User: How can a binder cover a site that mixes bulky aromatic rings with acidic and polar side chains, which need partners once water is displaced? The target is an exonuclease domain-containing protein, and the design is a 67-residue minibinder.

Target: MNLIVFDTETTGLTYGDEILQLSIIDGNGKLLLDQLFKPTHKKSWFEAQEIHKISPEMVKNCPNISDYKKQIQKIVNQSELLVGYNINFDITFLENIGINFEGKKTIDIMKAFAPVYGEWSEYFGDYKWQKLTTCAAYFGYNYCPHLALEDVKATLYAYNKLKQLNKLDGYYETVNYTEDFWN

Starting binder: MKKKKYLLIFSYNKKGEKFALYRDLNSGQYVLAEKGKKEPKYLTSEELYEVLREVFETYGFPSAIKQ

A model of the two together, with the target as the first chain:
């Protein structure tokens, strides 16, 4: 199957936040894109910077992500499956720059892994979502965290392990721009 | 046709009730829907941040940013 794994780092999770880095690999681990971007509007992002360590100085001379829109859309269009860790978060940010995902098949490794890890939340009545580092360690994958390319490689590894265990069934989705809630 | 379109970001359970966070693709606003509740709620920036914090802190480690 022709799949891609992608991951974004952003200035934040709210209105007006922008992509700082996009990393994409194929199903064989071949690098398709690993690029830092200078945001159009955001000047600082201290909370996010503490997590992913991308500073304004690191991106000050980087291109704007709009220059990559056609390239990103082509990569998405040529894929048969989009793989990610909390993937709809990344999809939302890419749609902000005009990437169309309608009809694309996706799988979210975070959701598929949660019941395999098995940590129950009495508060939610559901299995807890786990960090990617926890997921990778569960399958014996050691990597250097906080490197975006390493995150997509870890996600691909976890995808392959969950597939071998037959734990992906029921987690494949199609991106549908719904007109109604809960459908 | 130019109808309202939403992208589901995630859904979650809380005390036996189901919630879903959507993005309104026309306005760029975020909408929180509760299953069985008549009206969804369009979120302010602060409300969105608090939903994301609660969900990620309760479902897993507290991180507003992926990883």
């Amino acid at each position: 199957m022709n799949l891609i794994v992608f991951d974004t780092e952003t200035t934040g999770l709210t209105y007006g936040d922008e992509i700082l880095q996009l990393s994409i690999i194929d199903g064989n681990g071949k690098l398709l894109l690993d690029q830092l971007f200078k945001p159009t509007h955001k000047k600082s992002w201290f909370e996010a910077q503490e997590i992913h360590k991308i500073s304004p100085e690191m991106v000050k001379n980087c291109p704007n992500i709009s220059d990559y829109k056609k390239q990103i859309q082509k990569i998405v269009n040529q894929s048969e499956l989009l793989v990610g860790y909390n993937i709809n978060f990344d999809i939302t940010f890419l749609e902000n720059i005009g990437i169309n995902f309608e009809g694309k098949k996706t799988i979210d490794i975070m959701k598929a892994f949660a019941p395999v890890y098995g940590e129950w939340s009495e508060y939610f009545g559901d299995y807890k979502w786990q960090k990617l580092t926890t997921c990778a360690a569960y399958f014996g994958y050691n990597y250097c965290p906080h490197l975006a390319l390493e995150d997509v490689k870890a996600t691909l590894y976890a995808y392959n392990k969950l597939k071998q265990l037959n734990k992906l069934d029921g987690y494949y989705e199609t991106v549908n721009y719904t007109e109604d809630f809960w459908n | 046709m130019k109808k309202k379109k939403y992208l589901l970001i995630f859904s979650y359970n809380k005390k036996g009730e189901k919630f879903a966070l959507y993005r309104d693709l026309n306005s760029g606003q975020y909408v929180l829907a509760e299953k069985g509740k008549k009206e969804p709620k369009y979120l302010t920036s602060e409300e969105l941040y608090e939903v994301l914090r609660e969900v990620f802190e309760t479902y897993g480690f507290p991180s507003a940013i992926k990883q």

Advisor: In principle, it must combine nonpolar packing with well-placed hydrogen bonds and charges. Every structure and binding outcome here is computed, not measured. Each variant carries mutations in the binder and is compared with the template, the best design so far.

User: True or false: A20Q+A33I binds less tightly than the starting template.

Advisor: False; predicted binding is roughly equal. On strand 2, Q20 loses alanine's contact with target W182. On strand 3, the larger I33 keeps target F181 and reaches W182, possibly compensating.

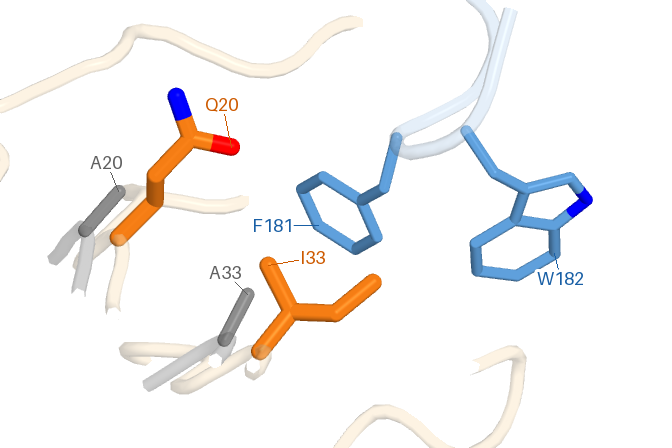
A20Q+A33I beside target F181 and W182, with old side chains gray, new ones orange and target residues blue. Only one of the repeated predictions is pictured each time, with dashes for its possible hydrogen bonds; the text counts only contacts that most of the models share.

User: After T58Y+Y59R, does the binder attach better?

Advisor: No, it is predicted to attach about as before. In the helix, position 58 still lies against target Y123 and F124. R59 trades packing against target K128 for a salt bridge to D126, keeping the backbone hydrogen bond to W129.

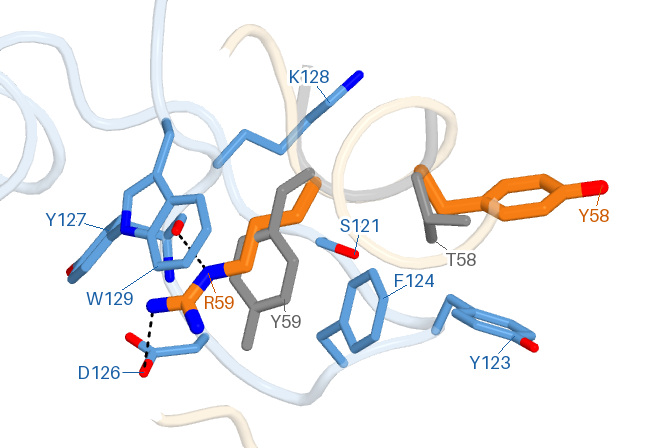
T58Y+Y59R beside target Y123, F124, D126 and W129.

User: Would K4G bind better or worse than the template?

Advisor: Neither; the prediction is about the same. This loop position only grazes target T178 and E179, with or without its side chain.

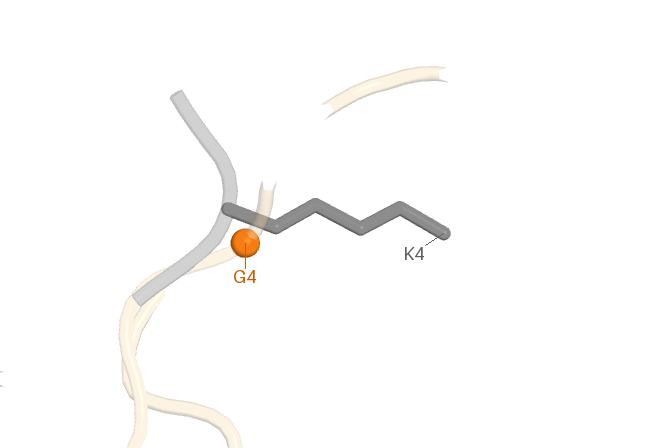
K4G, with no target residue close enough to draw.

User: Does K66R do anything to binding?

Advisor: Not really; it is predicted to be neutral. The loop lysine forms salt bridges with target D7 and D90, whereas arginine merely brushes I51. Those bridges may be dispensable, or offset by new contacts along the binder's first strand.

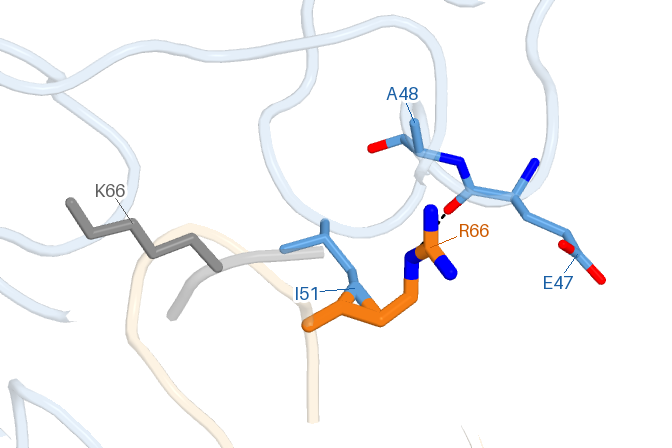
K66R near target E47, A48 and I51, with the old binder laid onto the new pose.

User: How does K35F fare against the template?

Advisor: About equally, by prediction. The loop lysine rests against target W182, but phenylalanine finds no steady partner. A nearby aromatic ring does not guarantee stacking.

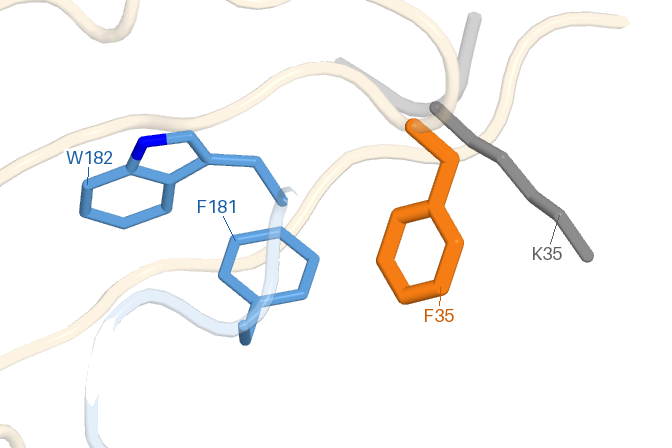
K35F near target F181 and W182.

User: True or false: I65S+Q67Y binds less tightly.

Advisor: False; computed binding is roughly unchanged. In the binder's tail, the small S65 gives up packing against target L13 and I51, while position 67 stays marginal. That packing appears to matter little.

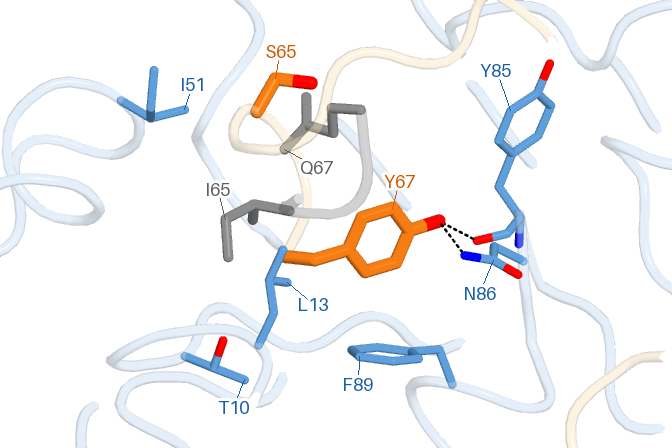
I65S+Q67Y near target L13 and I51, with the old binder laid onto the new pose.

User: Does L43F+Y59F make the binder attach better?

Advisor: No, it is predicted to attach less well. In the template, loop residue L43 hydrogen-bonds through its backbone to target Y15, and helix residue Y59 sits among target F124, D126, K128 and W129. The variant has no reliable pose, so contacts cannot explain the decline. Extra bulk at 43, the lost hydroxyl at 59, or both could be responsible.

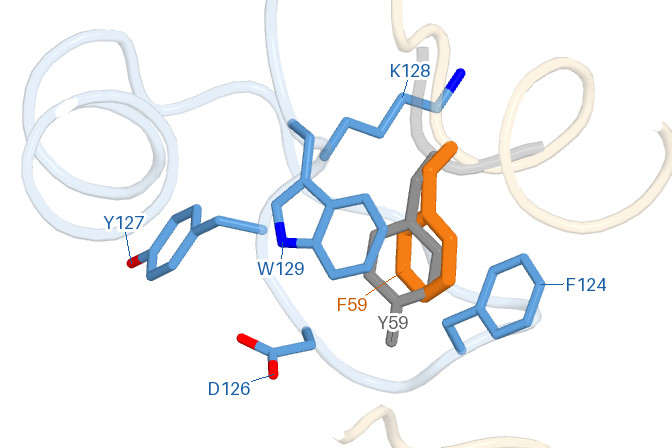
Y59F with target F124, D126, K128 and W129.

User: Would V31R bind better or worse?

Advisor: Neither, in the model. On strand 3, valine's packing against target F181 gives way to a salt bridge with D180, apparently an even trade.

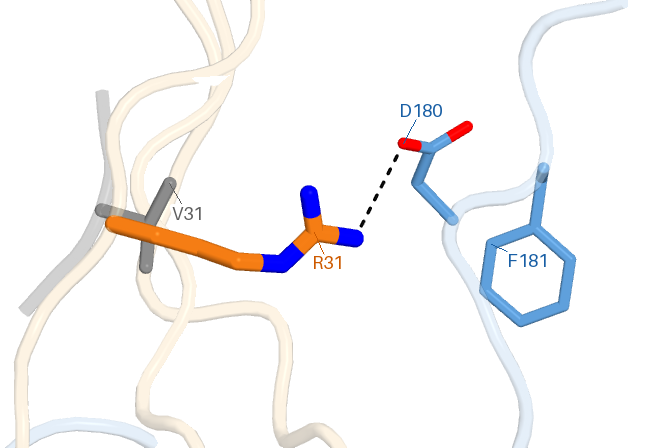
V31R beside target D180 and F181.

User: Does F56H affect binding at all?

Advisor: Not appreciably, in the prediction. The helix phenylalanine touches target W129, while the more polar histidine makes no lasting contact. Other binder residues still cover W129, which may cushion the loss.

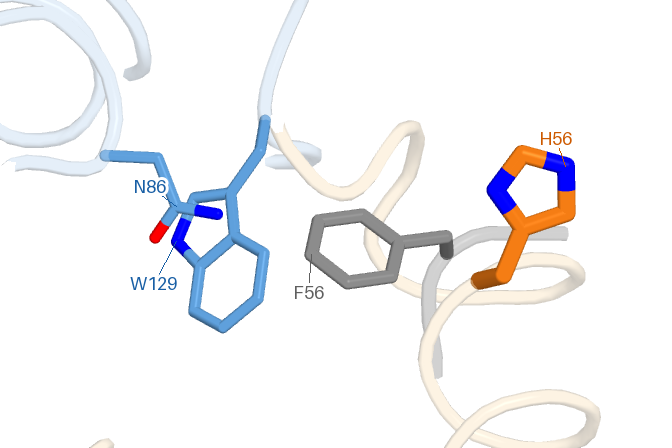
F56H near target N86 and W129.

User: Briefly, how does V31Y+S63M fare?

Advisor: It is expected to fare about equally. Y31 preserves valine's contact with target F181, and loop residue M63 reaches target L13, where serine had no steady partner. The added nonpolar contact brings no clear gain, and the starting design remains the template.

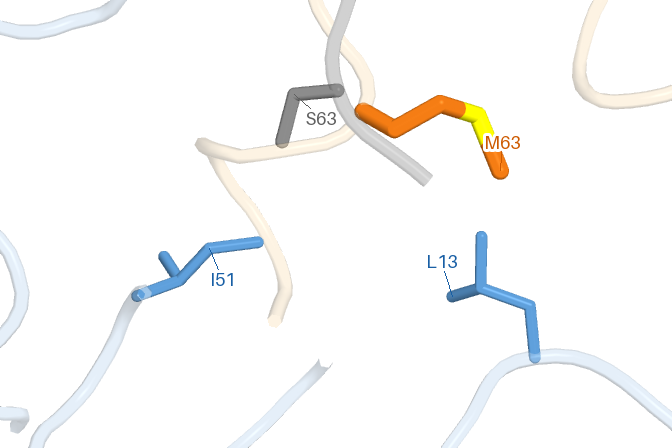
S63M beside target L13 and I51.

User: True or false: K4R binds less tightly.

Advisor: False; it is predicted to bind more tightly and becomes the template. Like lysine, the loop arginine only skims target T178 and E179. Binder F10 gains contact with target F89, but it does so with the neutral K4G too, so the contacts leave this gain unexplained.

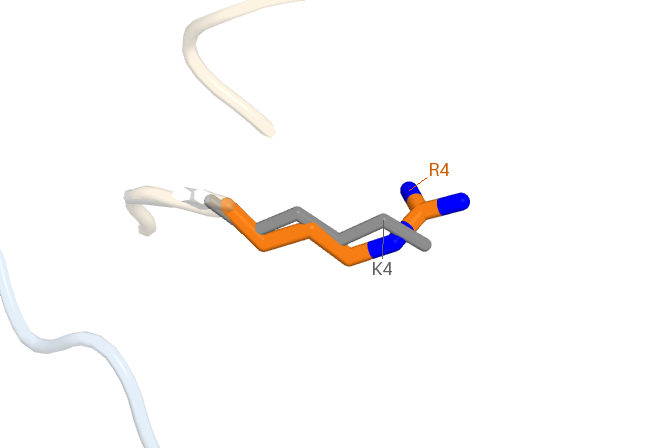
K4R, with no target residue close enough to draw.

User: After L7R+Y30W, does the binder attach better?

Advisor: Yes, it is predicted to attach better, and both mutations join the template. On strand 1, L7 has only glancing contacts. R7 lies against target I91, E95, V175 and Y177, hydrogen-bonds to N88 and T92, and forms a salt bridge with E95. Its long stem and charged tip plausibly suit this mixed patch. On strand 3, W30 keeps tyrosine's contacts with target Y15 and T92. The contacts change more at 7, but neither mutation is tested alone, so the credit belongs to the pair.

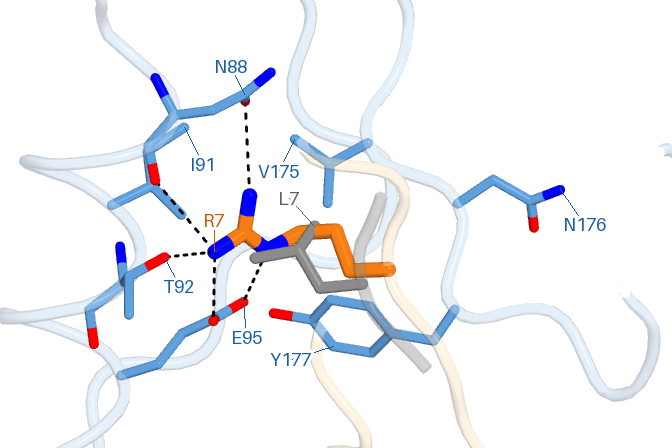
L7R among target N88, I91, T92, E95, V175 and Y177.

User: Would K5I bind better or worse than this template?

Advisor: About the same, as modelled. The loop lysine hardly reaches target T178, while isoleucine settles against Y177. Binder Y6 loses its packing against target T178, perhaps cancelling the benefit.

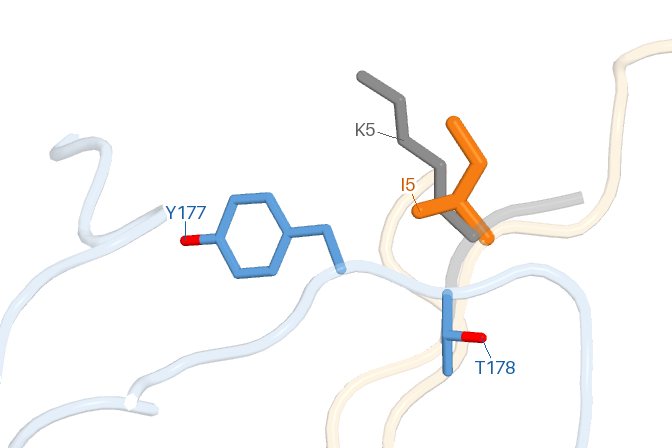
K5I beside target Y177 and T178.

User: Does F19E+S45A do anything to binding?

Advisor: Yes, it weakens predicted binding and is dropped. On strand 2, E19 loses phenylalanine's faint contact with target W182. In the helix, A45 replaces serine's packing against target T14 with a backbone hydrogen bond and touches Y15, while binder W30 loses its packing against that tyrosine. A charge at 19 might unsettle the binder's fold, but the two mutations' effects cannot be separated.

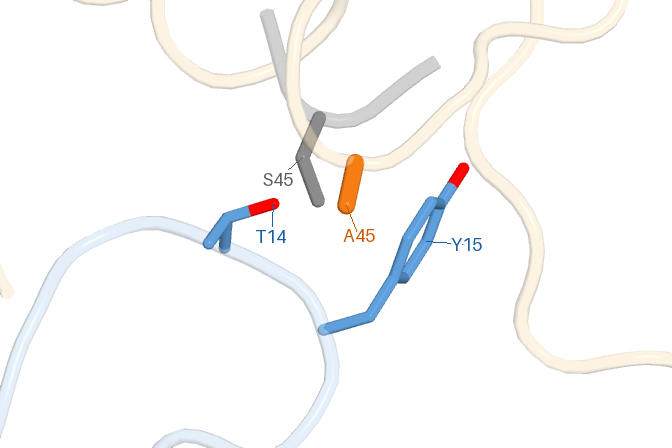
S45A beside target T14 and Y15.

User: How does Q67N compare with the template?

Advisor: It fares about equally in the prediction. The shorter amide at the chain's end loses contact with target I51, again suggesting that this packing contributes little.

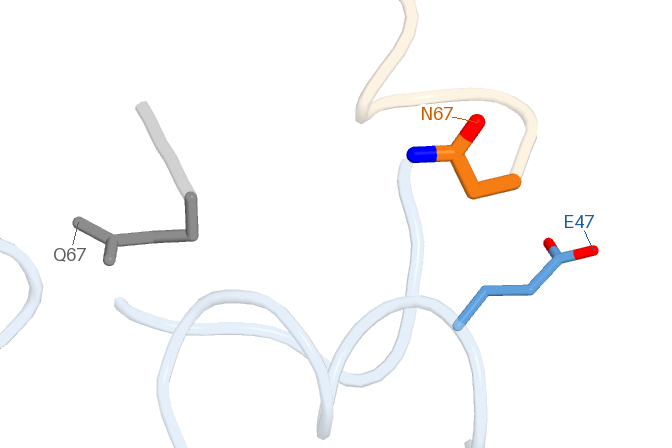
Q67N near target E47, with the old binder laid onto the new pose.

User: True or false: R23H binds less tightly.

Advisor: False; predicted binding is tighter, and the mutation is kept. On strand 2, histidine retains arginine's packing against target T92 and hydrogen bond to N96, and adds both kinds of contact with E95. The compact ring may fit better beside a glutamate already paired with binder R7. Binder L25 also gains contact with that glutamate.

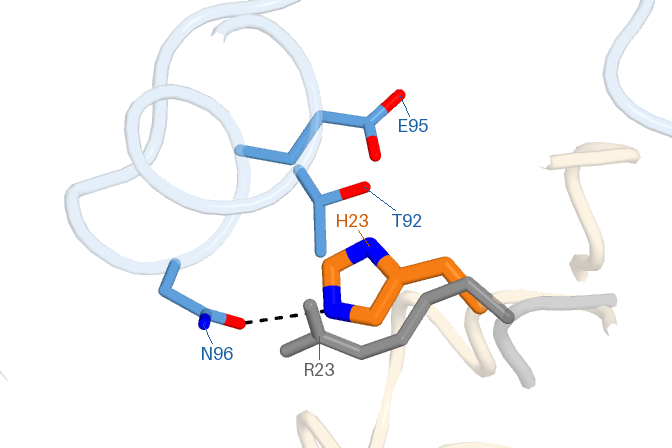
R23H beside target T92, E95 and N96.

User: Which design is best overall?

Advisor: The one carrying K4R+L7R+Y30W+R23H. It has a confidently modelled interface and is predicted to bind far better than the start.

Final binder: MKKRKYRLIFSYNKKGEKFALYHDLNSGQWVLAEKGKKEPKYLTSEELYEVLREVFETYGFPSAIKQ

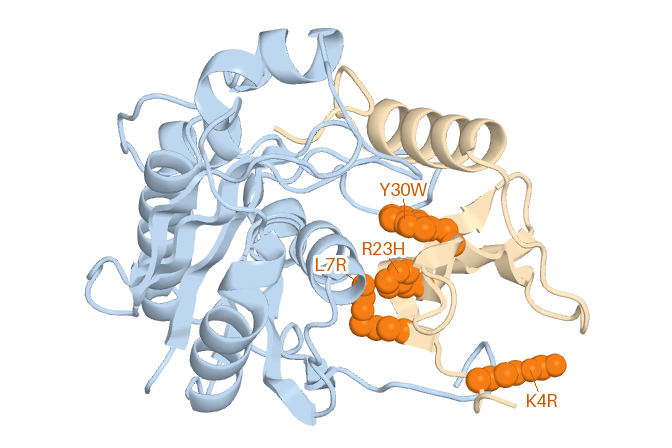
The final complex, with the target pale blue, the binder pale orange and the mutated side chains as orange spheres.

User: What does this target want from a binder?

Advisor: The predictions favor side chains that both pack and hydrogen-bond along the target helix from N88 to N96: histidine at binder position 23, and arginine at 7, tested together with tryptophan at 30. They also favor arginine at 4, for unclear reasons.

The favored design covers the target's rings with mostly aromatic and nonpolar side chains. Binder Y6, Y22 and V31 meet target F181; binder F10, V55, Y59 and F61 meet target W129; and binder W30 and L48 meet target Y15.

The substitutions tried at 31, 35, 56 and in the tail make little predicted difference, and a new salt bridge or nonpolar contact does not always help. The combinations the predictions disfavor are L43F+Y59F and F19E+S45A, though position 59 tolerates arginine alongside T58Y.